A glutamine on a short helical turn stood out from the binding site of the target, a bacterial YCII-related domain-containing protein. The starting design, a 71-residue minibinder, closed its first and third helices around it.

Target sequence: MKYYVCKLTGPRPTFPQDMTPQEAAVMQAHVAYCGELLQAGKALIFGPVADPAGVWGLGVLQLSDDADPQEIVANDPVTKANAGFTYQVTPMLRAATRESC

Starting binder sequence: GLTAEERELRRGGEVARKALENLKKLAPDKPEAIRRYEELLARFESSGDAREKRRLLREMFDIFLRNVKVF

Backbone model:
Amino acid sequence: MKYYVCKLTGPRPTFPQDMTPQEAAVMQAHVAYCGELLQAGKALIFGPVADPAGVWGLGVLQLSDDADPQEIVANDPVTKANAGFTYQVTPMLRAATRESC
Amino acid sequence: GLTAEERELRRGGEVARKALENLKKLAPDKPEAIRRYEELLARFESSGDAREKRRLLREMFDIFLRNVKVF
Repeated sequence: MKYYVCKLTGPRPTFPQDMTPQEAAVMQAHVAYCGELLQAGKALIFGPVADPAGVWGLGVLQLSDDADPQEIVANDPVTKANAGFTYQVTPMLRAATRESC
Repeated sequence: GLTAEERELRRGGEVARKALENLKKLAPDKPEAIRRYEELLARFESSGDAREKRRLLREMFDIFLRNVKVF
């Protein structure tokens, strides 16, 4: 298994409080996609981070050694929407997880 | 004129009002959260204390993030 930290940044520092109806729909589709990844065992955790510099989305992927994390990100509705969101994907050097996270 | 702190708090209040509209639209099944948010916003608007205003903004933001699914 390989692990990846994903950081999803919104289109502006005041997001998500002031999100538009289109942005809200993108977020609902993204959250549903994240739920599918969690259920499939491809992700360990998703959620918004209350950073003083602006909220961002944390995700931790758990993938087979031959899987491509860029395909996971490319299939996310938030990426497909091209609505000012950006992803950063960084491999973890090591992960310690509980058995049934 | 307003100080830098007063401008920041005014902008925070504007964002908090937009977040209330989103909370009502996206979590209409959470009336207790909406009522609590509205109560905090009324306190924010009537307060003259910058420390209290910052605390109220943080509490309103926490309600929003707990009840509106994002990220």

That glutamine was target Gln17, flanked by Pro16 and Asp18. Nearby, the binder's C-terminal loop lay across a largely nonpolar part of the target. All structures and outcomes here were computed, so a mutant's standing reflects a predicted interface score and not a measured affinity. Each mutant was made from, and compared with, the parent sequence, meaning the best design up to that point.

## Mutant 1: p.Phe64Gly

Binder Phe64, on helix 3, rested against target Pro16 and Gln17. With p.Phe64Gly, the design scored far below the parent sequence. Glycine kept no stable contact, and the likely cost was lost nonpolar cover over the proline, perhaps with a less stable helix.

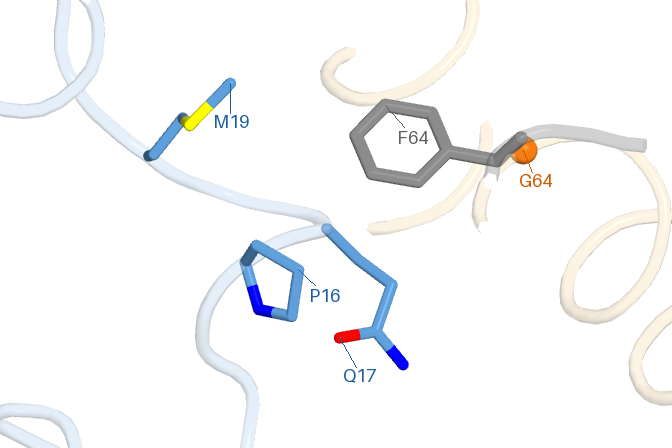
Binder p.Phe64Gly beside target Pro16, Gln17 and Met19, with the old side chain gray, the new residue orange and target residues blue. The close-ups each come from a single predicted structure, whose polar contacts are dashed; the text counts only contacts that most of the models share.

## Mutant 2: p.Phe64Val and p.Val70Lys

Here p.Phe64Val shrank the same ring, while p.Val70Lys replaced a binder loop residue touching target Pro16, Met19 and Met27. The pair scored far below the parent sequence. No reliable pose emerged. A charge among nonpolar side chains was a plausible liability, but its effect could not be separated from losing the ring.

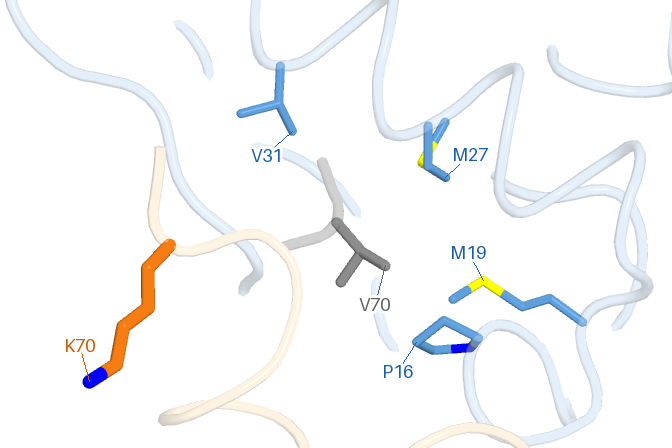
Binder p.Val70Lys, laid onto the parent's pose, with target Pro16, Met19, Met27 and Val31.

## Mutant 3: p.Ala19Tyr

On binder helix 1, p.Ala19Tyr enlarged a small residue lying against target Gln17. This mutant scored below the parent sequence. Tyrosine reached target Pro16 as well, and the binder's tail gained contacts, but binder Val15, Lys18 and Phe61 lost target Thr14, Asp18 and Gln17, respectively. The ring probably wedged the helices away from the target.

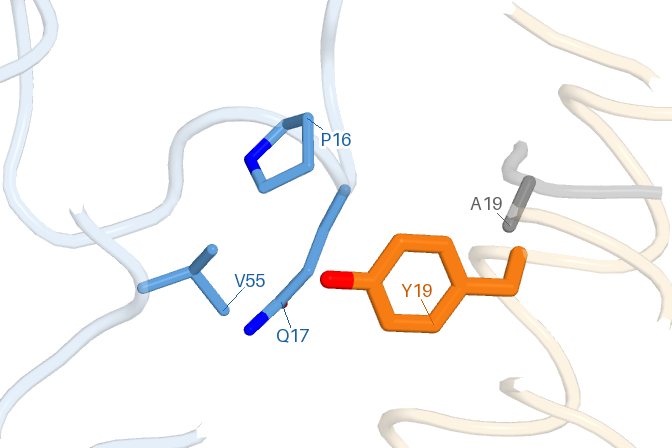
Binder p.Ala19Tyr with target Pro16, Gln17 and Val55.

## Mutant 4: p.Phe71Asp

The binder's terminal Phe71 nestled among target Leu8, Phe15, Pro48, Val55, Trp56 and Gly57, its backbone hydrogen-bonded to His30. Introducing p.Phe71Asp put the score below that of the parent sequence. Aspartate touched only target Phe46, presumably because a carboxylate is costly to bury in such a greasy pocket.

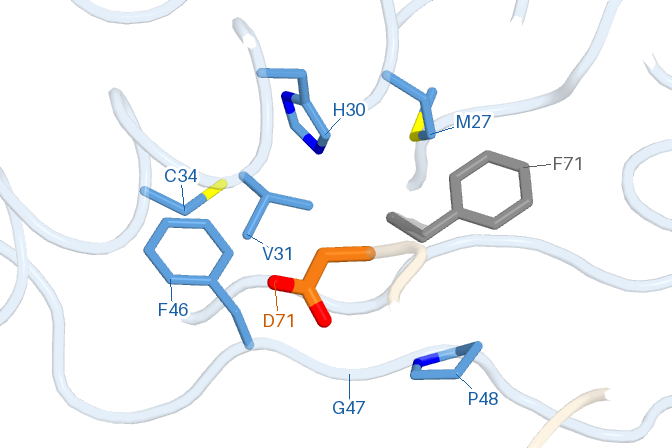
Binder p.Phe71Asp near target His30, Phe46, Gly47 and Pro48.

## Mutant 5: p.Phe61Trp and p.Lys69Arg

Binder Phe61 contacted target Gln17 and Val55, and binder Lys69 leaned on target Val31. Together, p.Phe61Trp and p.Lys69Arg scored about level with the parent sequence and were not kept. Tryptophan added target Ala50, while arginine only grazed Val31. These conservative changes may have mattered little or offset each other.

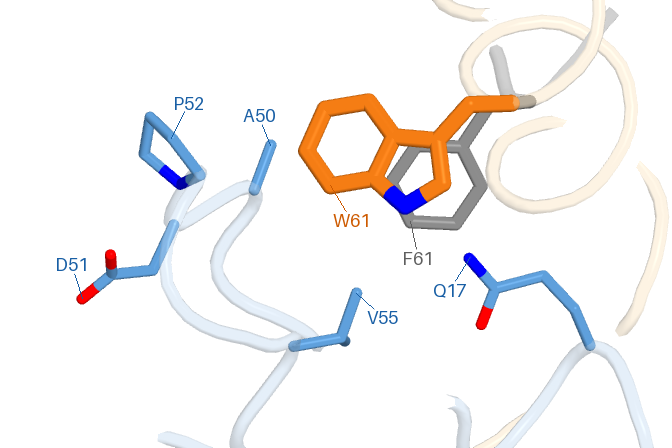
Binder p.Phe61Trp with target Gln17, Ala50 and Val55.

## Mutant 6: p.Phe61Thr and p.Val70Tyr

The mutation p.Phe61Thr removed the ring beside target Gln17 and Val55, and p.Val70Tyr introduced one where valine met Pro16, Met19 and Met27. The result scored below the parent sequence. Both new residues made only glancing contacts, and binder Phe71 lost target Leu8 and its bond to His30. Tyrosine may have been too bulky to let the tail settle.

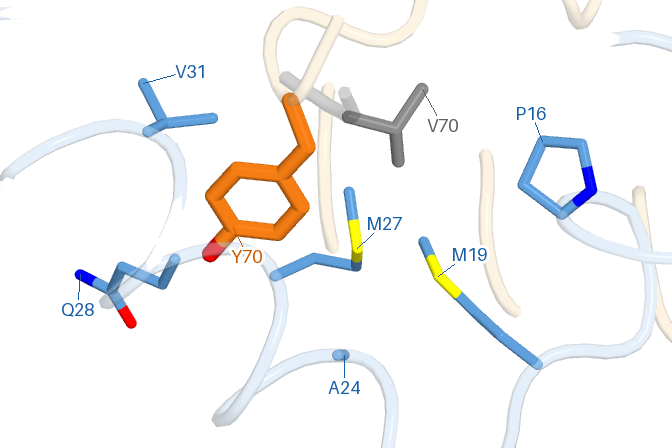
Binder p.Val70Tyr among target Pro16, Met19, Met27 and Val31.

## Mutant 7: p.Leu26Tyr

Binder Leu26, on helix 1, touched target Ala24. The p.Leu26Tyr mutant scored above the parent sequence and took its place. Tyrosine retained Ala24 and extended to target Met19. Aromatic rings pair well with methionine, which probably outweighed the contacts lost between binder Val15 and target Gln17, and binder Phe61 and target Val55.

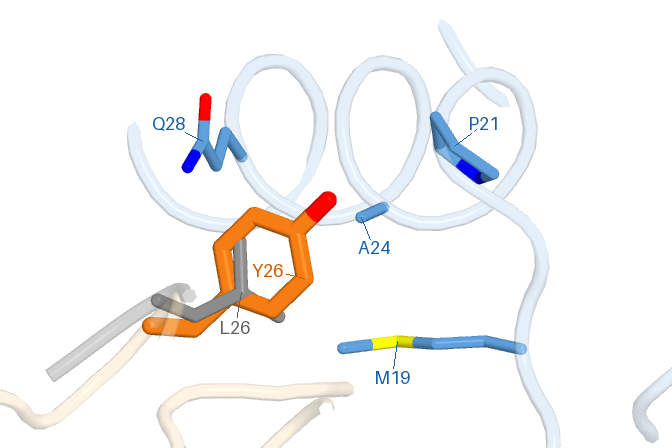
Binder p.Leu26Tyr with target Met19, Pro21, Ala24 and Gln28.

## Mutant 8: p.Lys18Ile

In the new parent sequence, p.Lys18Ile replaced the binder lysine lying along target Asp18. The score fell far below the parent's, and the binder could not be placed with confidence. A short, branched hydrocarbon offers nothing to a carboxylate, so lost charge complementarity was a reasonable guess.

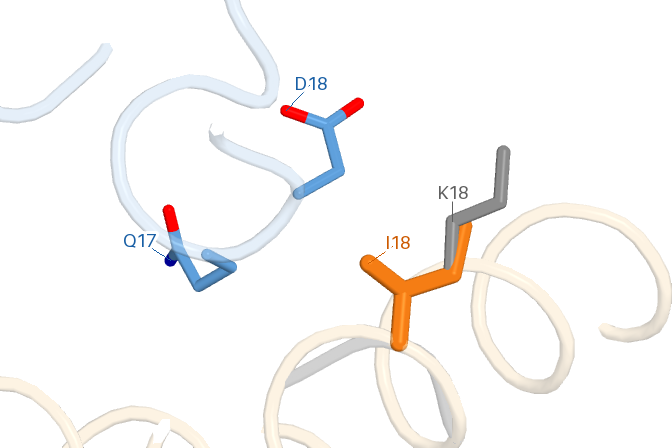
Binder p.Lys18Ile, superimposed on the parent's pose, beside target Gln17 and Asp18.

## Mutant 9: p.Asn22Ser and p.Val70Leu

Binder Asn22 hydrogen-bonded to the backbone of target Gln17 and Met19, while binder Val70 fitted against Pro16, Met19 and Met27. Combining p.Asn22Ser with p.Val70Leu gave a score far below the parent sequence. Serine lost both bonds, leucine kept only Met19, and binder Phe71 parted from target Leu8, Phe15 and His30. Serine seemed too short and leucine the wrong shape, though neither was tested alone.

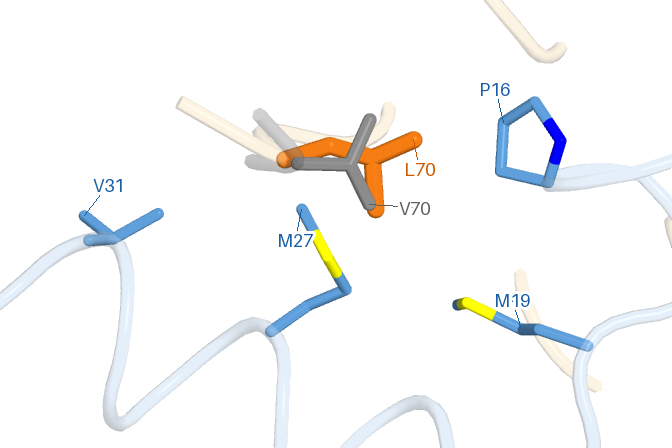
Binder p.Val70Leu with target Pro16, Met19, Met27 and Val31.

## Mutant 10: p.Ala19Gly

By now binder Ala19 both touched target Gln17 and shared a backbone hydrogen bond with it. Removing its methyl group through p.Ala19Gly lifted the score above the parent sequence, and the mutation was carried forward. Glycine itself hardly met Gln17, but binder Tyr37, on helix 2, now hydrogen-bonded to that glutamine and Val15 regained it. Binder Phe61 also reached target Pro16. The extra room apparently let the neighbors close in, consistent with the earlier penalty for tyrosine here.

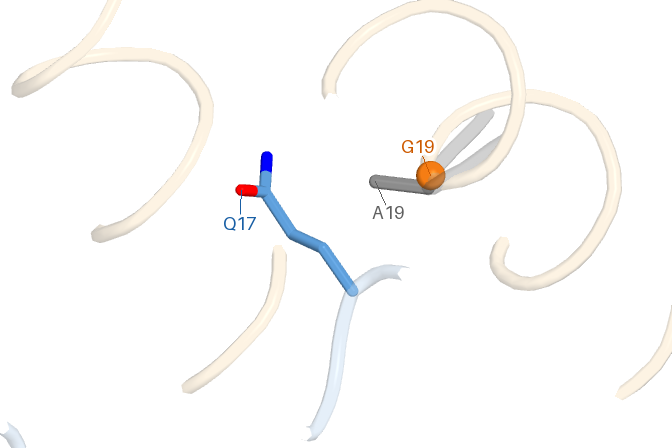
Binder p.Ala19Gly opposite target Gln17.

## Mutant 11: p.Phe71His

With p.Phe71His, the change returned to the binder's terminal ring, whose pocket contacts now included target Gly10. It scored far below the parent sequence. Histidine contacted only target Gly47 and Pro48, and the bond to His30 was gone. A smaller, more polar ring seemed a poor substitute in this hydrophobic recess.

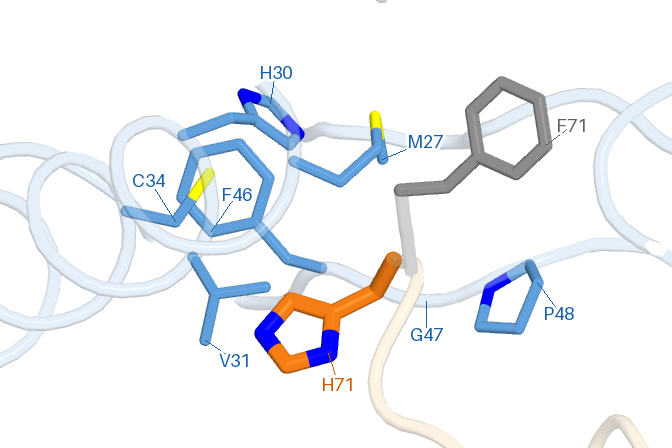
Binder p.Phe71His near target His30, Phe46, Gly47 and Pro48.

## Mutant 12: p.Lys18Leu and p.Phe64Ile

This mutant paired p.Lys18Leu, at the contact with target Asp18, and p.Phe64Ile, at the contact with Pro16 and Gln17. It scored below the parent sequence. Both replacements kept those partners, and binder Gly19 gained a backbone bond to Gln17, so the contacts did not explain the drop. Losing the positive charge or the flat aromatic face might have.

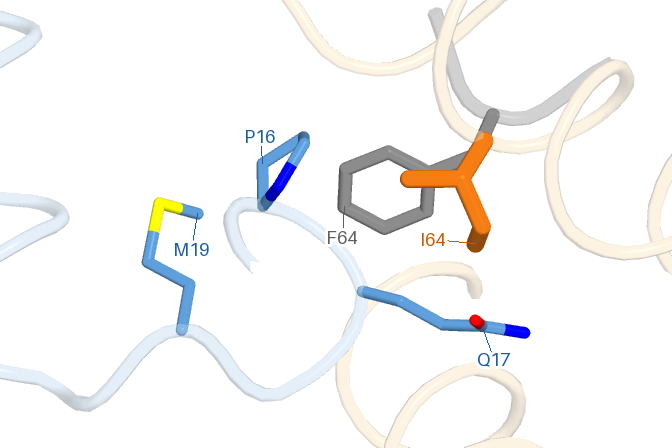
Binder p.Phe64Ile against target Pro16, Gln17 and Met19.

## Mutant 13: p.Phe64Ser and p.Phe71Asn

Next, p.Phe64Ser replaced the binder ring over target Pro16 and Gln17, and p.Phe71Asn the one in the pocket around Leu8 and Phe15. The score landed far below the parent sequence. The pose was too uncertain to interpret, but small polar residues probably could not replace the nonpolar surface those rings had buried.

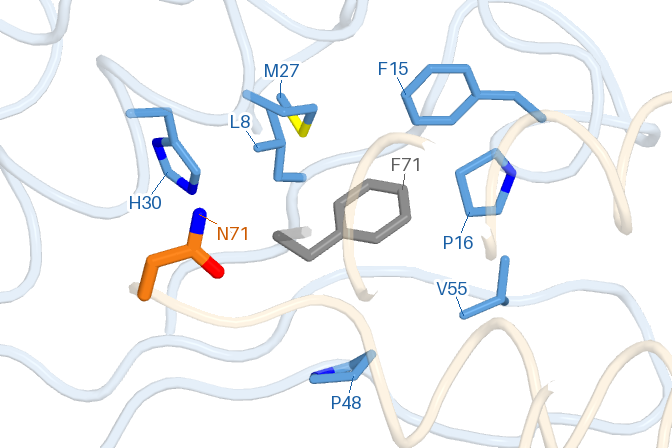
Binder p.Phe71Asn, placed on the parent's pose, with target Leu8, Phe15, His30, Pro48 and Val55.

## Mutant 14: p.Asn22Ser and p.Phe61Trp

Binder Asn22 still bridged the backbone of target Gln17 and Met19, and Phe61 touched target Pro16, Gln17 and Val55. Carrying p.Asn22Ser and p.Phe61Trp, the design scored below the parent sequence. Serine again failed to make the bonds, while tryptophan exchanged Pro16 for target Thr14. Since tryptophan had been tolerated in mutant 5, serine was the likelier cause.

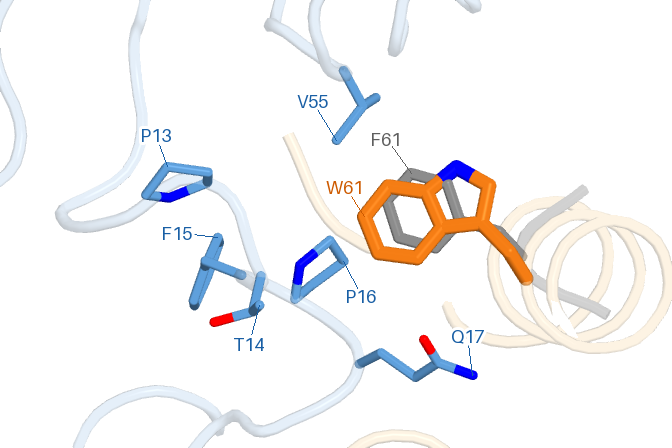
Binder p.Phe61Trp with target Thr14, Pro16, Gln17 and Val55.

## Mutant 15: p.Phe61Thr

This time p.Phe61Thr came alone, removing the binder ring from target Pro16, Gln17 and Val55. It scored roughly even with the parent sequence, which was retained. Threonine touched and hydrogen-bonded to Gln17, perhaps compensating for the lost packing. That tolerance pointed to p.Val70Tyr as the trouble in mutant 6, although the backgrounds differed.

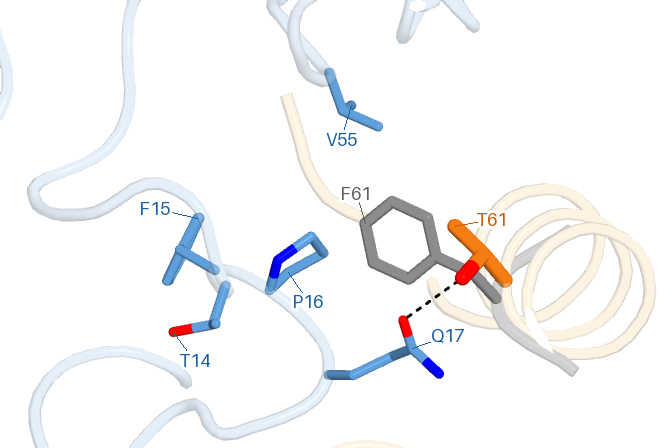
Binder p.Phe61Thr beside target Pro16, Gln17 and Val55.

## Mutant 16: p.Val15Thr and p.Phe61Arg

Binder Val15 lay against target Thr14 and Gln17, and Phe61 against Pro16, Gln17 and Val55. The combination of p.Val15Thr and p.Phe61Arg scored above the parent sequence, and both were kept. Threonine preserved valine's contacts. Arginine gave up Pro16 but held Gln17 and Val55 and hydrogen-bonded to the backbone of target Asp51. Its reach into that loop was an attractive explanation, but threonine may also have suited its polar neighbors.

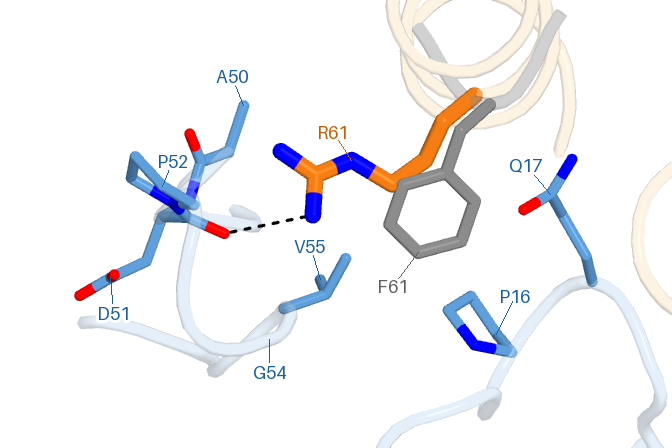
Binder p.Phe61Arg with target Gln17, Ala50, Asp51 and Val55.

## Mutant 17: p.Ala4Pro and p.Arg11Glu

The mutations p.Ala4Pro and p.Arg11Glu changed binder helix 1 residues that had no persistent target contact. Their score was essentially that of the parent sequence, and neither was adopted. The new residues also stayed off the target, which probably explained the indifference, although binder Phe71 picked up target Pro16.

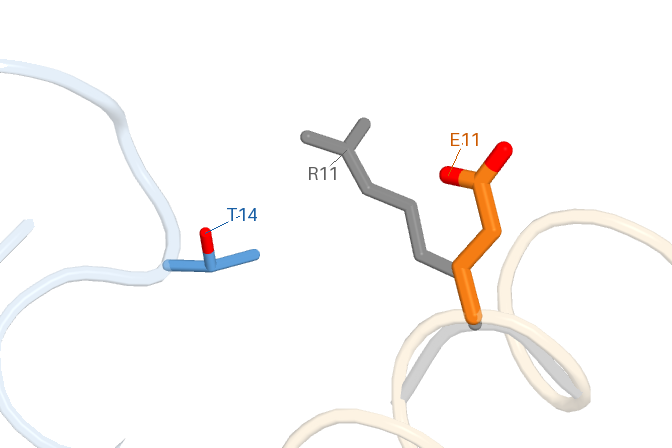
Binder p.Arg11Glu with target Thr14.

## Mutant 18: p.Thr15Ile and p.Asn22His

Binder Thr15 touched target Thr14 and Gln17, while Asn22 bonded to the backbone of Gln17 and Met19. With p.Thr15Ile and p.Asn22His, the design scored below the parent sequence. Those interactions survived and both residues added target Asp18, so the contacts gave no clear reason. Crowding around the aspartate was one possibility.

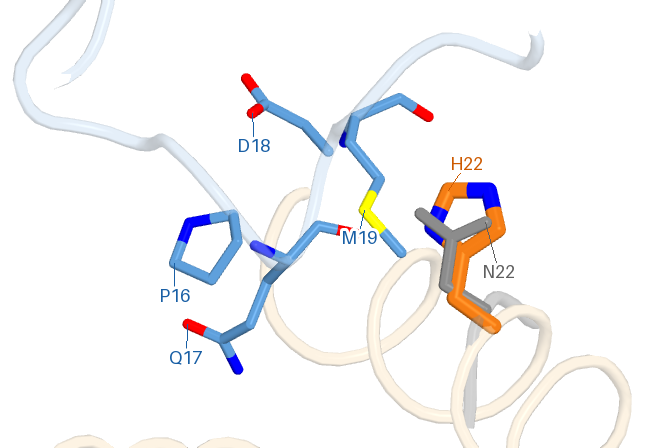
Binder p.Asn22His alongside target Gln17, Asp18 and Met19.

## The final design and what the target favored

The best design was mutant 16, which carried p.Val15Thr, p.Ala19Gly, p.Leu26Tyr and p.Phe61Arg. It scored far above the starting design, and its interface was predicted with confidence.

Final binder sequence: GLTAEERELRRGGETARKGLENLKKYAPDKPEAIRRYEELLARFESSGDAREKRRLLREMRDIFLRNVKVF

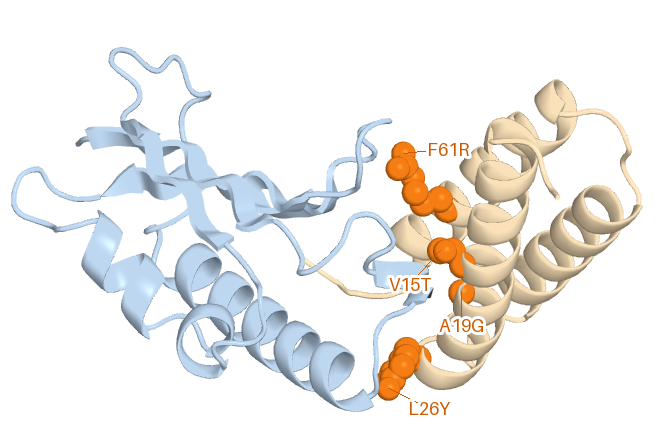
The final complex, with the target pale blue, the binder pale orange and side chains that differ from the start as orange spheres.

The predictions favored a hydrophobic anchor of binder Phe71 in the pocket around target Leu8, Phe15 and Pro48, a compact Val70 against the methionines, and Phe64 over Pro16. Binder Leu65, never mutated, also covered target Pro16, Pro48, Ala50 and Val55.

Around target Gln17, they favored room and hydrogen bonds: glycine at binder position 19, Asn22 reaching the target backbone, and the unmutated Tyr37 bonding to the glutamine. Lysine was preferred at binder position 18, beside target Asp18, and tyrosine at 26, against Met19 and Ala24. Position 61 was more permissive, doing best as arginine together with Thr15.

The changes to avoid, by these predictions, were polar residues at binder position 71, bulk at 19, loss of the ring at 64 and aliphatic replacements at 18. Enlarging Val70 or replacing Asn22 also looked unfavorable, though that evidence came only from paired mutations.